Q: The target is an acyl carrier protein from Streptomyces: MSDVSADFAARQESLRRNWCALLGVEEPAPEQNFFELGGDSMAAMELISRVHGETGCELPLDVLFTDGSLGELESAMR

The starting design is a 72-residue minibinder: SIIPEEERWLRLYEERGEDIAEEDARKQARRARAGEISVEEGDRLATRTRNRLDKAYVKAQEHLERKRAEAQ

Predicted structure:
């Protein structure tokens, strides 16, 4: 088995749960933007670290810091 | 290592940060040339991305230094 043993659903669940926890939102939506919802540089580091630690998936740094939307991040994790 | 996540973050920024900022600046300039946004908005967006990346790098460095000091 490999560092991709978590399937897409598990990666998506990890991202959504940590997104909501770090940003203080009740439910995820694809149009939500990390920095527009008050995410800062420490929260960005924490999000990337938590998702990687739970699933082995490396959230794309470029998508987070240029686009920042949950939907684009989810698309990048396929 | 004692603090592997912060070291990964720092390494990723060191390897990708300037390229990401440059590609974003090119993207916003293309959008401005296409009339999708003003030149001023394109410049603002590109600066915002660079500032976000720079702050993240500085915070990662500070956090790593603090964690290393705590591990002494």
């Amino acid at each position: 088995m490999s560092d991709v043993s978590a399937d897409f659903a598990a990666r998506q669940e990890s991202l959504r749960r940590n997104w909501c926890a770090l940003l203080g939102v009740e439910e995820p939506a694809p149009e939500q933007n990390f920095f527009e919802l008050g995410g800062d540089s420490m929260a960005a580091m924490e999000l990337i670290s938590r998702v990687h630690g739970e699933t082995g998936c490396e959230l794309p740094l470029d998508v987070l810091f240029t686009d920042g939307s949950l939907g684009e991040l989810e698309s990048a994790m396929r | 290592s004692i603090i592997p996540e912060e070291e990964r973050w720092l390494r990723l920024y060191e390897e990708r940060g300037e390229d990401i900022a440059e590609e974003d600046a090119r993207k916003q300039a293309r959008r401005a040339r296409a009339g999708e946004i003003s030149v001023e908005e394109g410049d603002r967006l590109a600066t915002r991305t660079r500032n976000r990346l720079d702050k993240a790098y500085v915070k990662a460095q500070e956090h790593l230094e603090r964690k290393r000091a705590e591990a002494q």

Where do they meet?

A: On a largely helical patch of the target. From binder helix 1, W9 lies against target M45, I48, L61 and F65, while I20 meets target L61 and D62. From binder helix 2, R52, L53 and A56 gather around target F65. The structures and binding effects described here, however plausible, are computed rather than measured. Each mutant is built from and compared with the reference, the best design up to that point.

Q: Binder I20 rests on target L61 and D62. Does I20N make the binder stickier?

A: No, it is predicted to be much less sticky, with no reliable placement on the target. Small, polar asparagine is probably a poor substitute for isoleucine beside the target's hydrophobic L61.

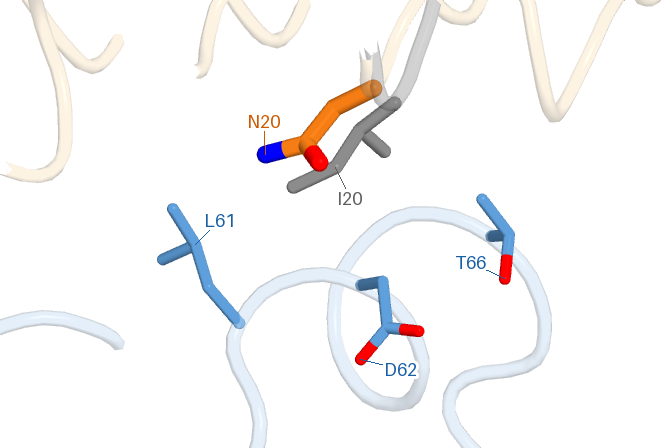
I20N overlaid on the reference pose, with the old side chain gray, the new one orange, and target L61, D62 and T66 blue. Each close-up shows one of several predicted models, with close polar atoms joined by dashes; the discussion ignores those that don't recur across predictions.

Q: Binder R52 lies against target F35 and F65. Does R52Y tend to improve or spoil binding?

A: It tends to spoil predicted binding, and the mutant's position is uncertain. A rigid tyrosine ring may fit these aromatic neighbours less well than arginine's flexible chain.

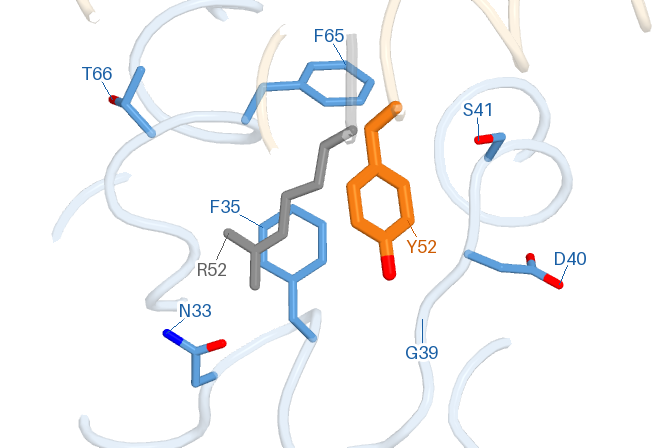
R52Y among target residues including N33, F35, F65 and T66.

Q: Binder E5 touches target S49, and binder K59 grazes target S41 and M42. Does E5K/K59D hurt binding?

A: No, it is predicted to help, and this mutant becomes the reference. K5 now meets target M45. D59 sits near the similarly charged target D40, and binder R8 loses its salt bridge to target E58, so the contacts don't readily explain the gain. Neither mutation can be credited alone.

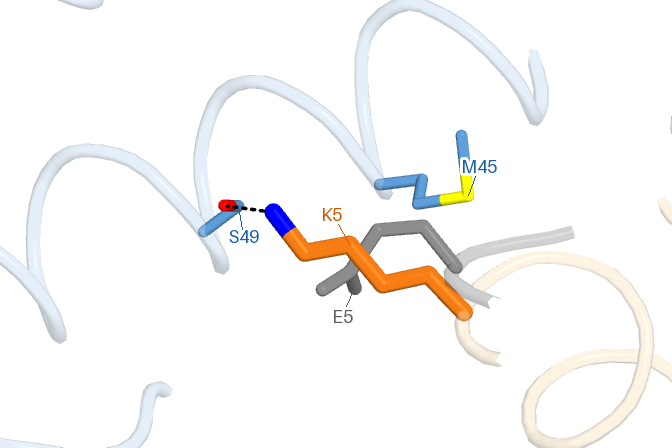
E5K beside target M45 and S49, with the earlier binder overlaid on the new pose.

Q: Binder H63 leans on target M42. Does H63K make the binder stickier?

A: No, it is modelled as about equally sticky, so H63 stays. Lysine also reaches target M42, suggesting that either side chain can cover it. Elsewhere, binder R8 regains its salt bridge to target E58, while binder K5 leaves target M45.

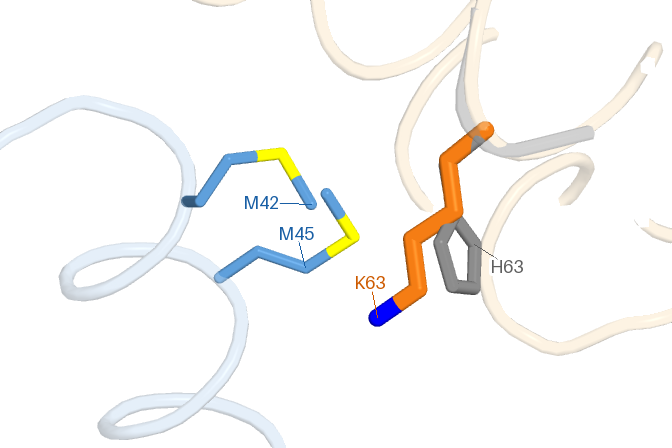
H63K beside target M42 and M45, with the earlier binder overlaid on the new pose.

Q: In this reference, binder R52 touches target F35 and F65 and hydrogen-bonds to target N33 and the T66 backbone. Does R52K improve or spoil binding?

A: It is expected to spoil it. Lysine keeps the charge and both aromatic contacts but makes neither hydrogen bond, so arginine's guanidinium tip probably matters. Again the bridge from binder R8 to target E58 returns, and binder K5 loses target M45.

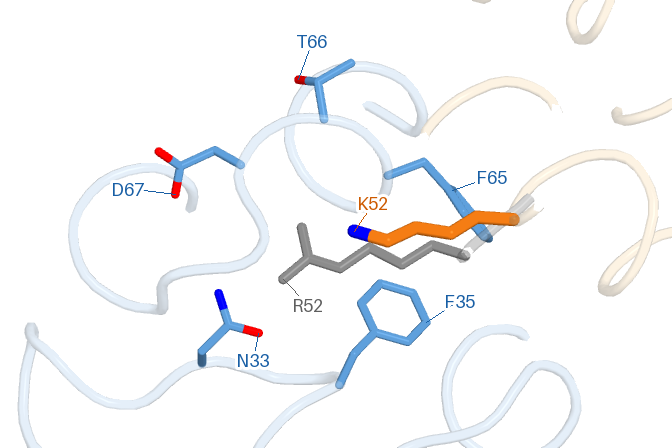
R52K with target N33, F35, F65, T66 and D67.

Q: Binder L53 and A56 both touch target F65, and the A56 backbone hydrogen-bonds to target S41. Does L53Q/A56G hurt binding?

A: Yes, it badly hurts predicted binding, leaving no dependable bound arrangement. Glutamine brings polarity to a hydrophobic contact, while glycine removes a methyl group and tends to loosen helices. Either or both could be responsible.

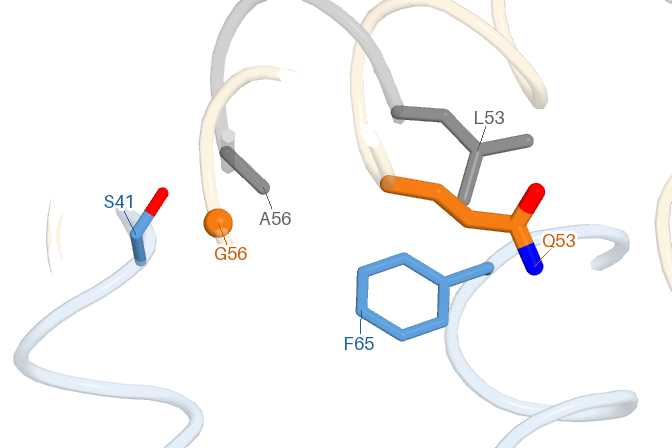
L53Q/A56G with target S41 and F65.

Q: Back at binder I20, against target L61 and D62, does I20K make the binder stickier?

A: No, far less sticky in the prediction, which cannot place it reliably. Lysine could in principle pair with target D62, but this result and I20N both suggest that hydrophobic cover for target L61 matters more.

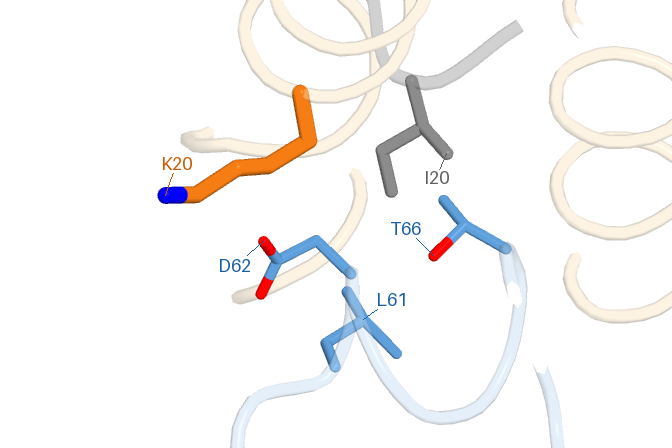
I20K with target L61, D62 and T66.

Q: Binder R16 has no consistent partner on the target, whereas binder R52 has its aromatic contacts and hydrogen bonds. Does R16K/R52V improve or spoil binding?

A: It is predicted to spoil it severely, and no convincing complex emerges. Valine lacks arginine's reach and hydrogen-bonding tip, making R52V the likelier cause, though this mutant doesn't separate the two mutations.

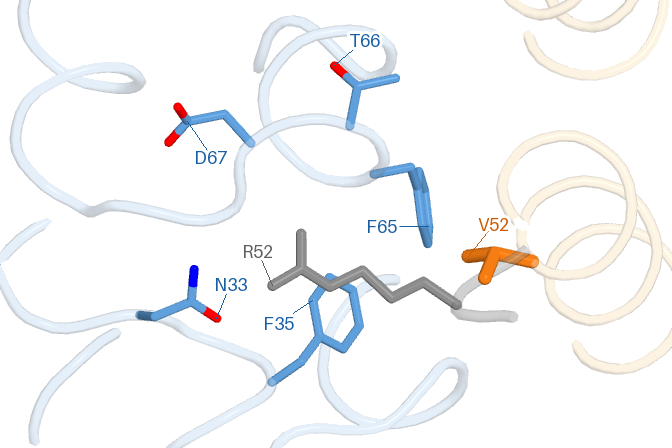
R52V with target N33, F35, F65, T66 and D67.

Q: Binder R52's neighbours, target F35 and F65, are hydrophobic. Does R52I alone hurt binding?

A: Yes, computed binding suffers greatly, and the binder's placement becomes unclear. Hydrophobicity alone seems insufficient. Isoleucine branches next to the backbone, reaches less far and cannot replace arginine's hydrogen bonds.

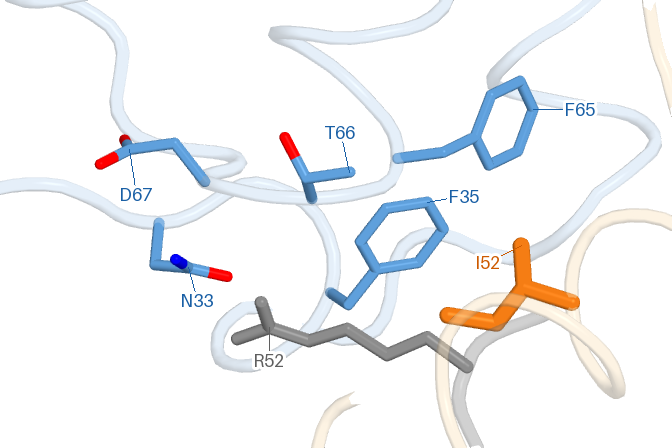
R52I with target N33, F35, F65, T66 and D67.

Q: Binder T49 sits against target T66. Does T49H make the binder stickier?

A: No, it is expected to be much less sticky. There is no trustworthy complex to inspect, but histidine's ring may be too bulky for the space threonine occupies.

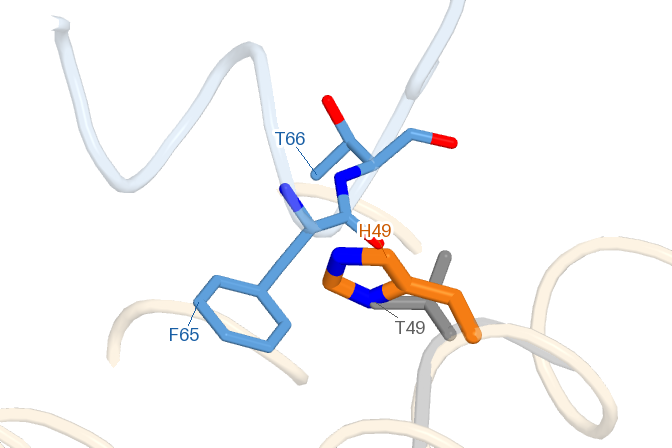
T49H overlaid on the reference pose, beside target F65 and T66.

Q: Binder R48 only brushes target T66. Does R48Q tend to improve or spoil binding?

A: It seems to do neither in the prediction, so R48 stays. Glutamine makes no lasting contact with the target, and so marginal a touch was probably worth little.

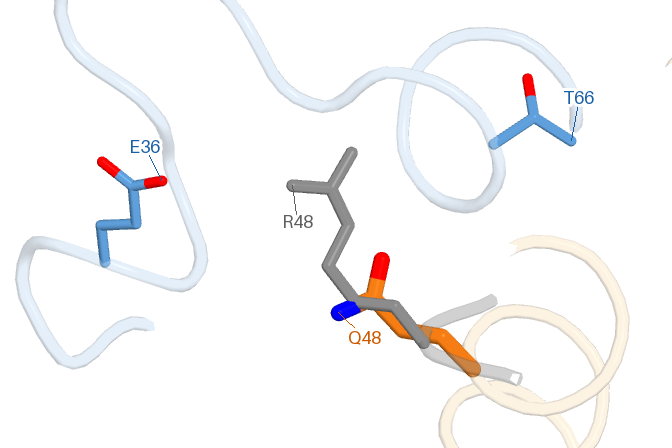
R48Q with target E36 and T66.

Q: Binder E6 lies against target M45. Does E6I hurt binding?

A: No, it helps predicted binding greatly, and joins E5K/K59D in the reference. I6 touches the same target methionine, so the likely gain is in the chemistry of the contact. A nonpolar side chain suits methionine, whereas glutamate's charge is costly to shield from water.

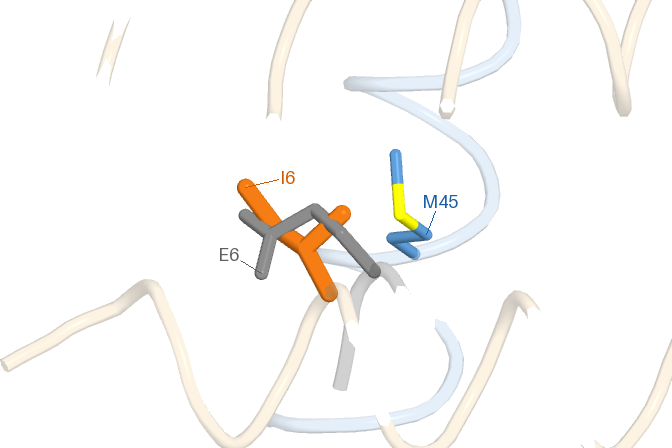
E6I with target M45.

Q: Binder A60 just reaches target S41. Does A60W make the binder stickier?

A: No, it is modelled as far less sticky. W60 touches target S41 and F65 and hydrogen-bonds to the S41 backbone, and binder D59 gains a hydrogen bond to that serine too. But two hydrogen bonds disappear: binder R52 to the target F65 backbone, and the binder A56 backbone to target S41. The large ring apparently adds contacts at the expense of a better existing fit.

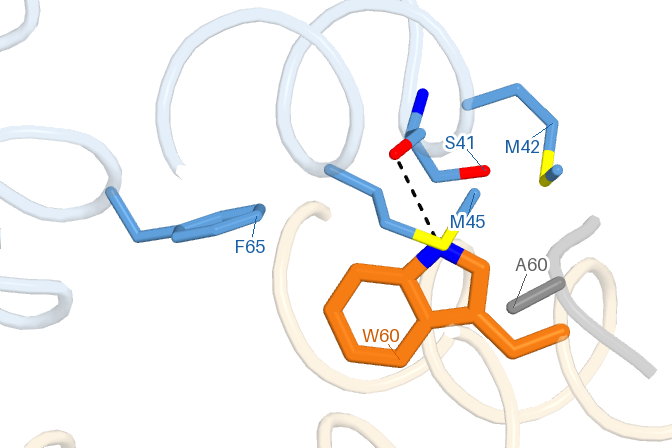
A60W with target S41, M42, M45 and F65.

Q: Binder I2 skims target E46, and binder D59 now rests on target S41. Does I2S/D59M improve or spoil binding?

A: It is predicted to spoil it badly. S2 has no stable target contact, while M59 keeps target S41 and adds M42. These contacts don't explain so large a loss, and the blame can't be assigned to either mutation.

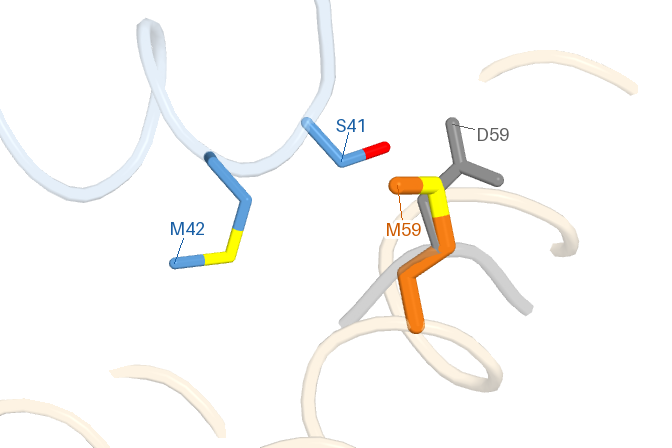
D59M with target S41 and M42.

Q: Binder R52, still against target F35 and F65, now hydrogen-bonds to the target backbone at F65 and T66. Does R52T hurt binding?

A: Yes, predicted binding falls sharply, with no well-defined complex. Threonine can hydrogen-bond but is probably too short to do so here. Every mutant with a short, branched residue at this position loses more than those with lysine or tyrosine, which suggests that reach matters.

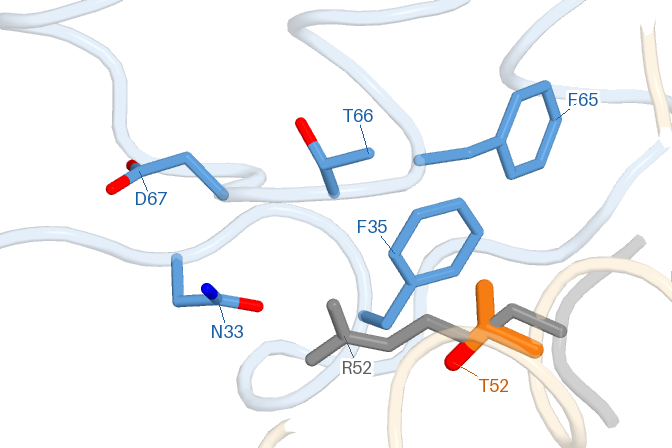
R52T with target N33, F35, F65, T66 and D67.

Q: Binder Y13 touches target F65. Does Y13L make the binder stickier?

A: Yes, it is predicted to be much stickier, and Y13L enters the reference. L13 keeps the contact with target F65, and binder R16 now settles against target L61. Leucine, smaller and without a hydroxyl to accommodate, may let helix 1 sit more snugly.

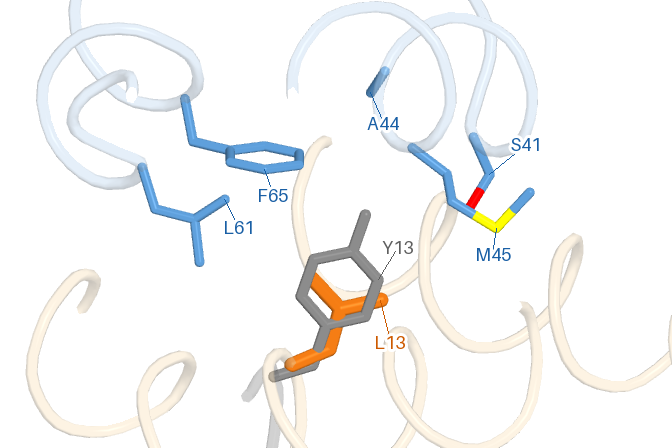
Y13L with target S41, A44, M45, L61 and F65.

Q: Binder L13 meets target F65, and binder I20 meets target L61 and D62. Does L13I/I20K improve or spoil binding?

A: It is expected to spoil it greatly. I13 has no consistent target contact, K20 keeps only target D62, and binder R16 also loses target L61. I20K was already damaging alone in an earlier reference. Isoleucine's different branching may add to the loss, but its share isn't isolated.

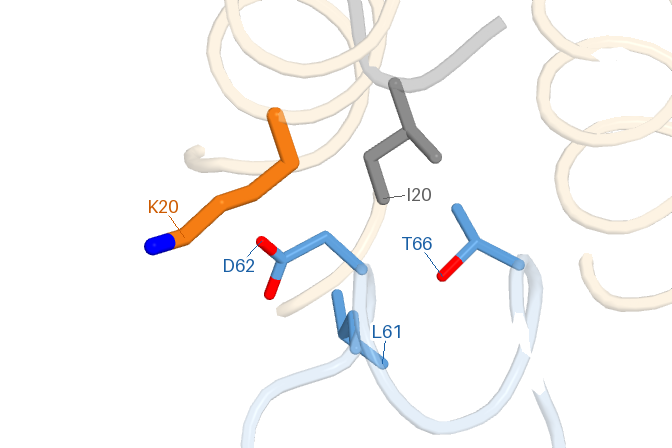
I20K, from L13I/I20K, with target L61, D62 and T66.

Q: Which design ranks best overall?

A: The one carrying E5K/E6I/Y13L/K59D, predicted to bind far better than the start: SIIPKIERWLRLLEERGEDIAEEDARKQARRARAGEISVEEGDRLATRTRNRLDKAYVDAQEHLERKRAEAQ

Its interface is modelled with confidence. Binder K5 touches target M45, forms a salt bridge with E46 and hydrogen-bonds to S49. Binder I6 covers target M42 and M45. Binder W9 spans target A44, M45, I48, L61 and F65 and hydrogen-bonds to S41.

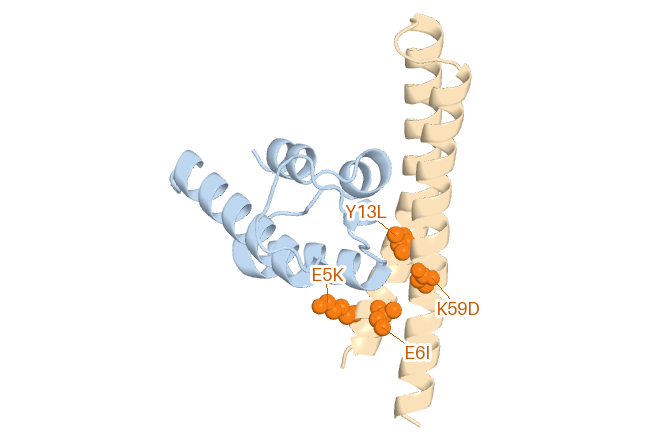
The whole final complex, with the target pale blue, the binder pale orange and the side chains of E5K/E6I/Y13L/K59D as orange spheres.

Q: What does this target want from a binder?

A: The predictions favor well-fitted nonpolar side chains over its hydrophobic patch. On binder helix 1, that means isoleucine at 6 for the target methionines, leucine rather than tyrosine at 13 for target F65, and isoleucine at 20 for target L61. Binder W9 is central to the modelled interface, though no mutant tests it.

On binder helix 2, they favor arginine at 52, whose long chain lies against target F35 and F65 while its tip can hydrogen-bond to the target backbone. They also favor keeping binder T49 and A60 small, and binder L53 and A56, tested only together, against target F65. Binder K5 and D59 are likewise supported only as a pair. There is more latitude at binder positions 48 and 63, which accept glutamine and lysine respectively.

The predictions argue against polar or charged residues at binder position 20, short branched ones at 52, and bulky rings at 49 or 60, even when the bulk adds contacts.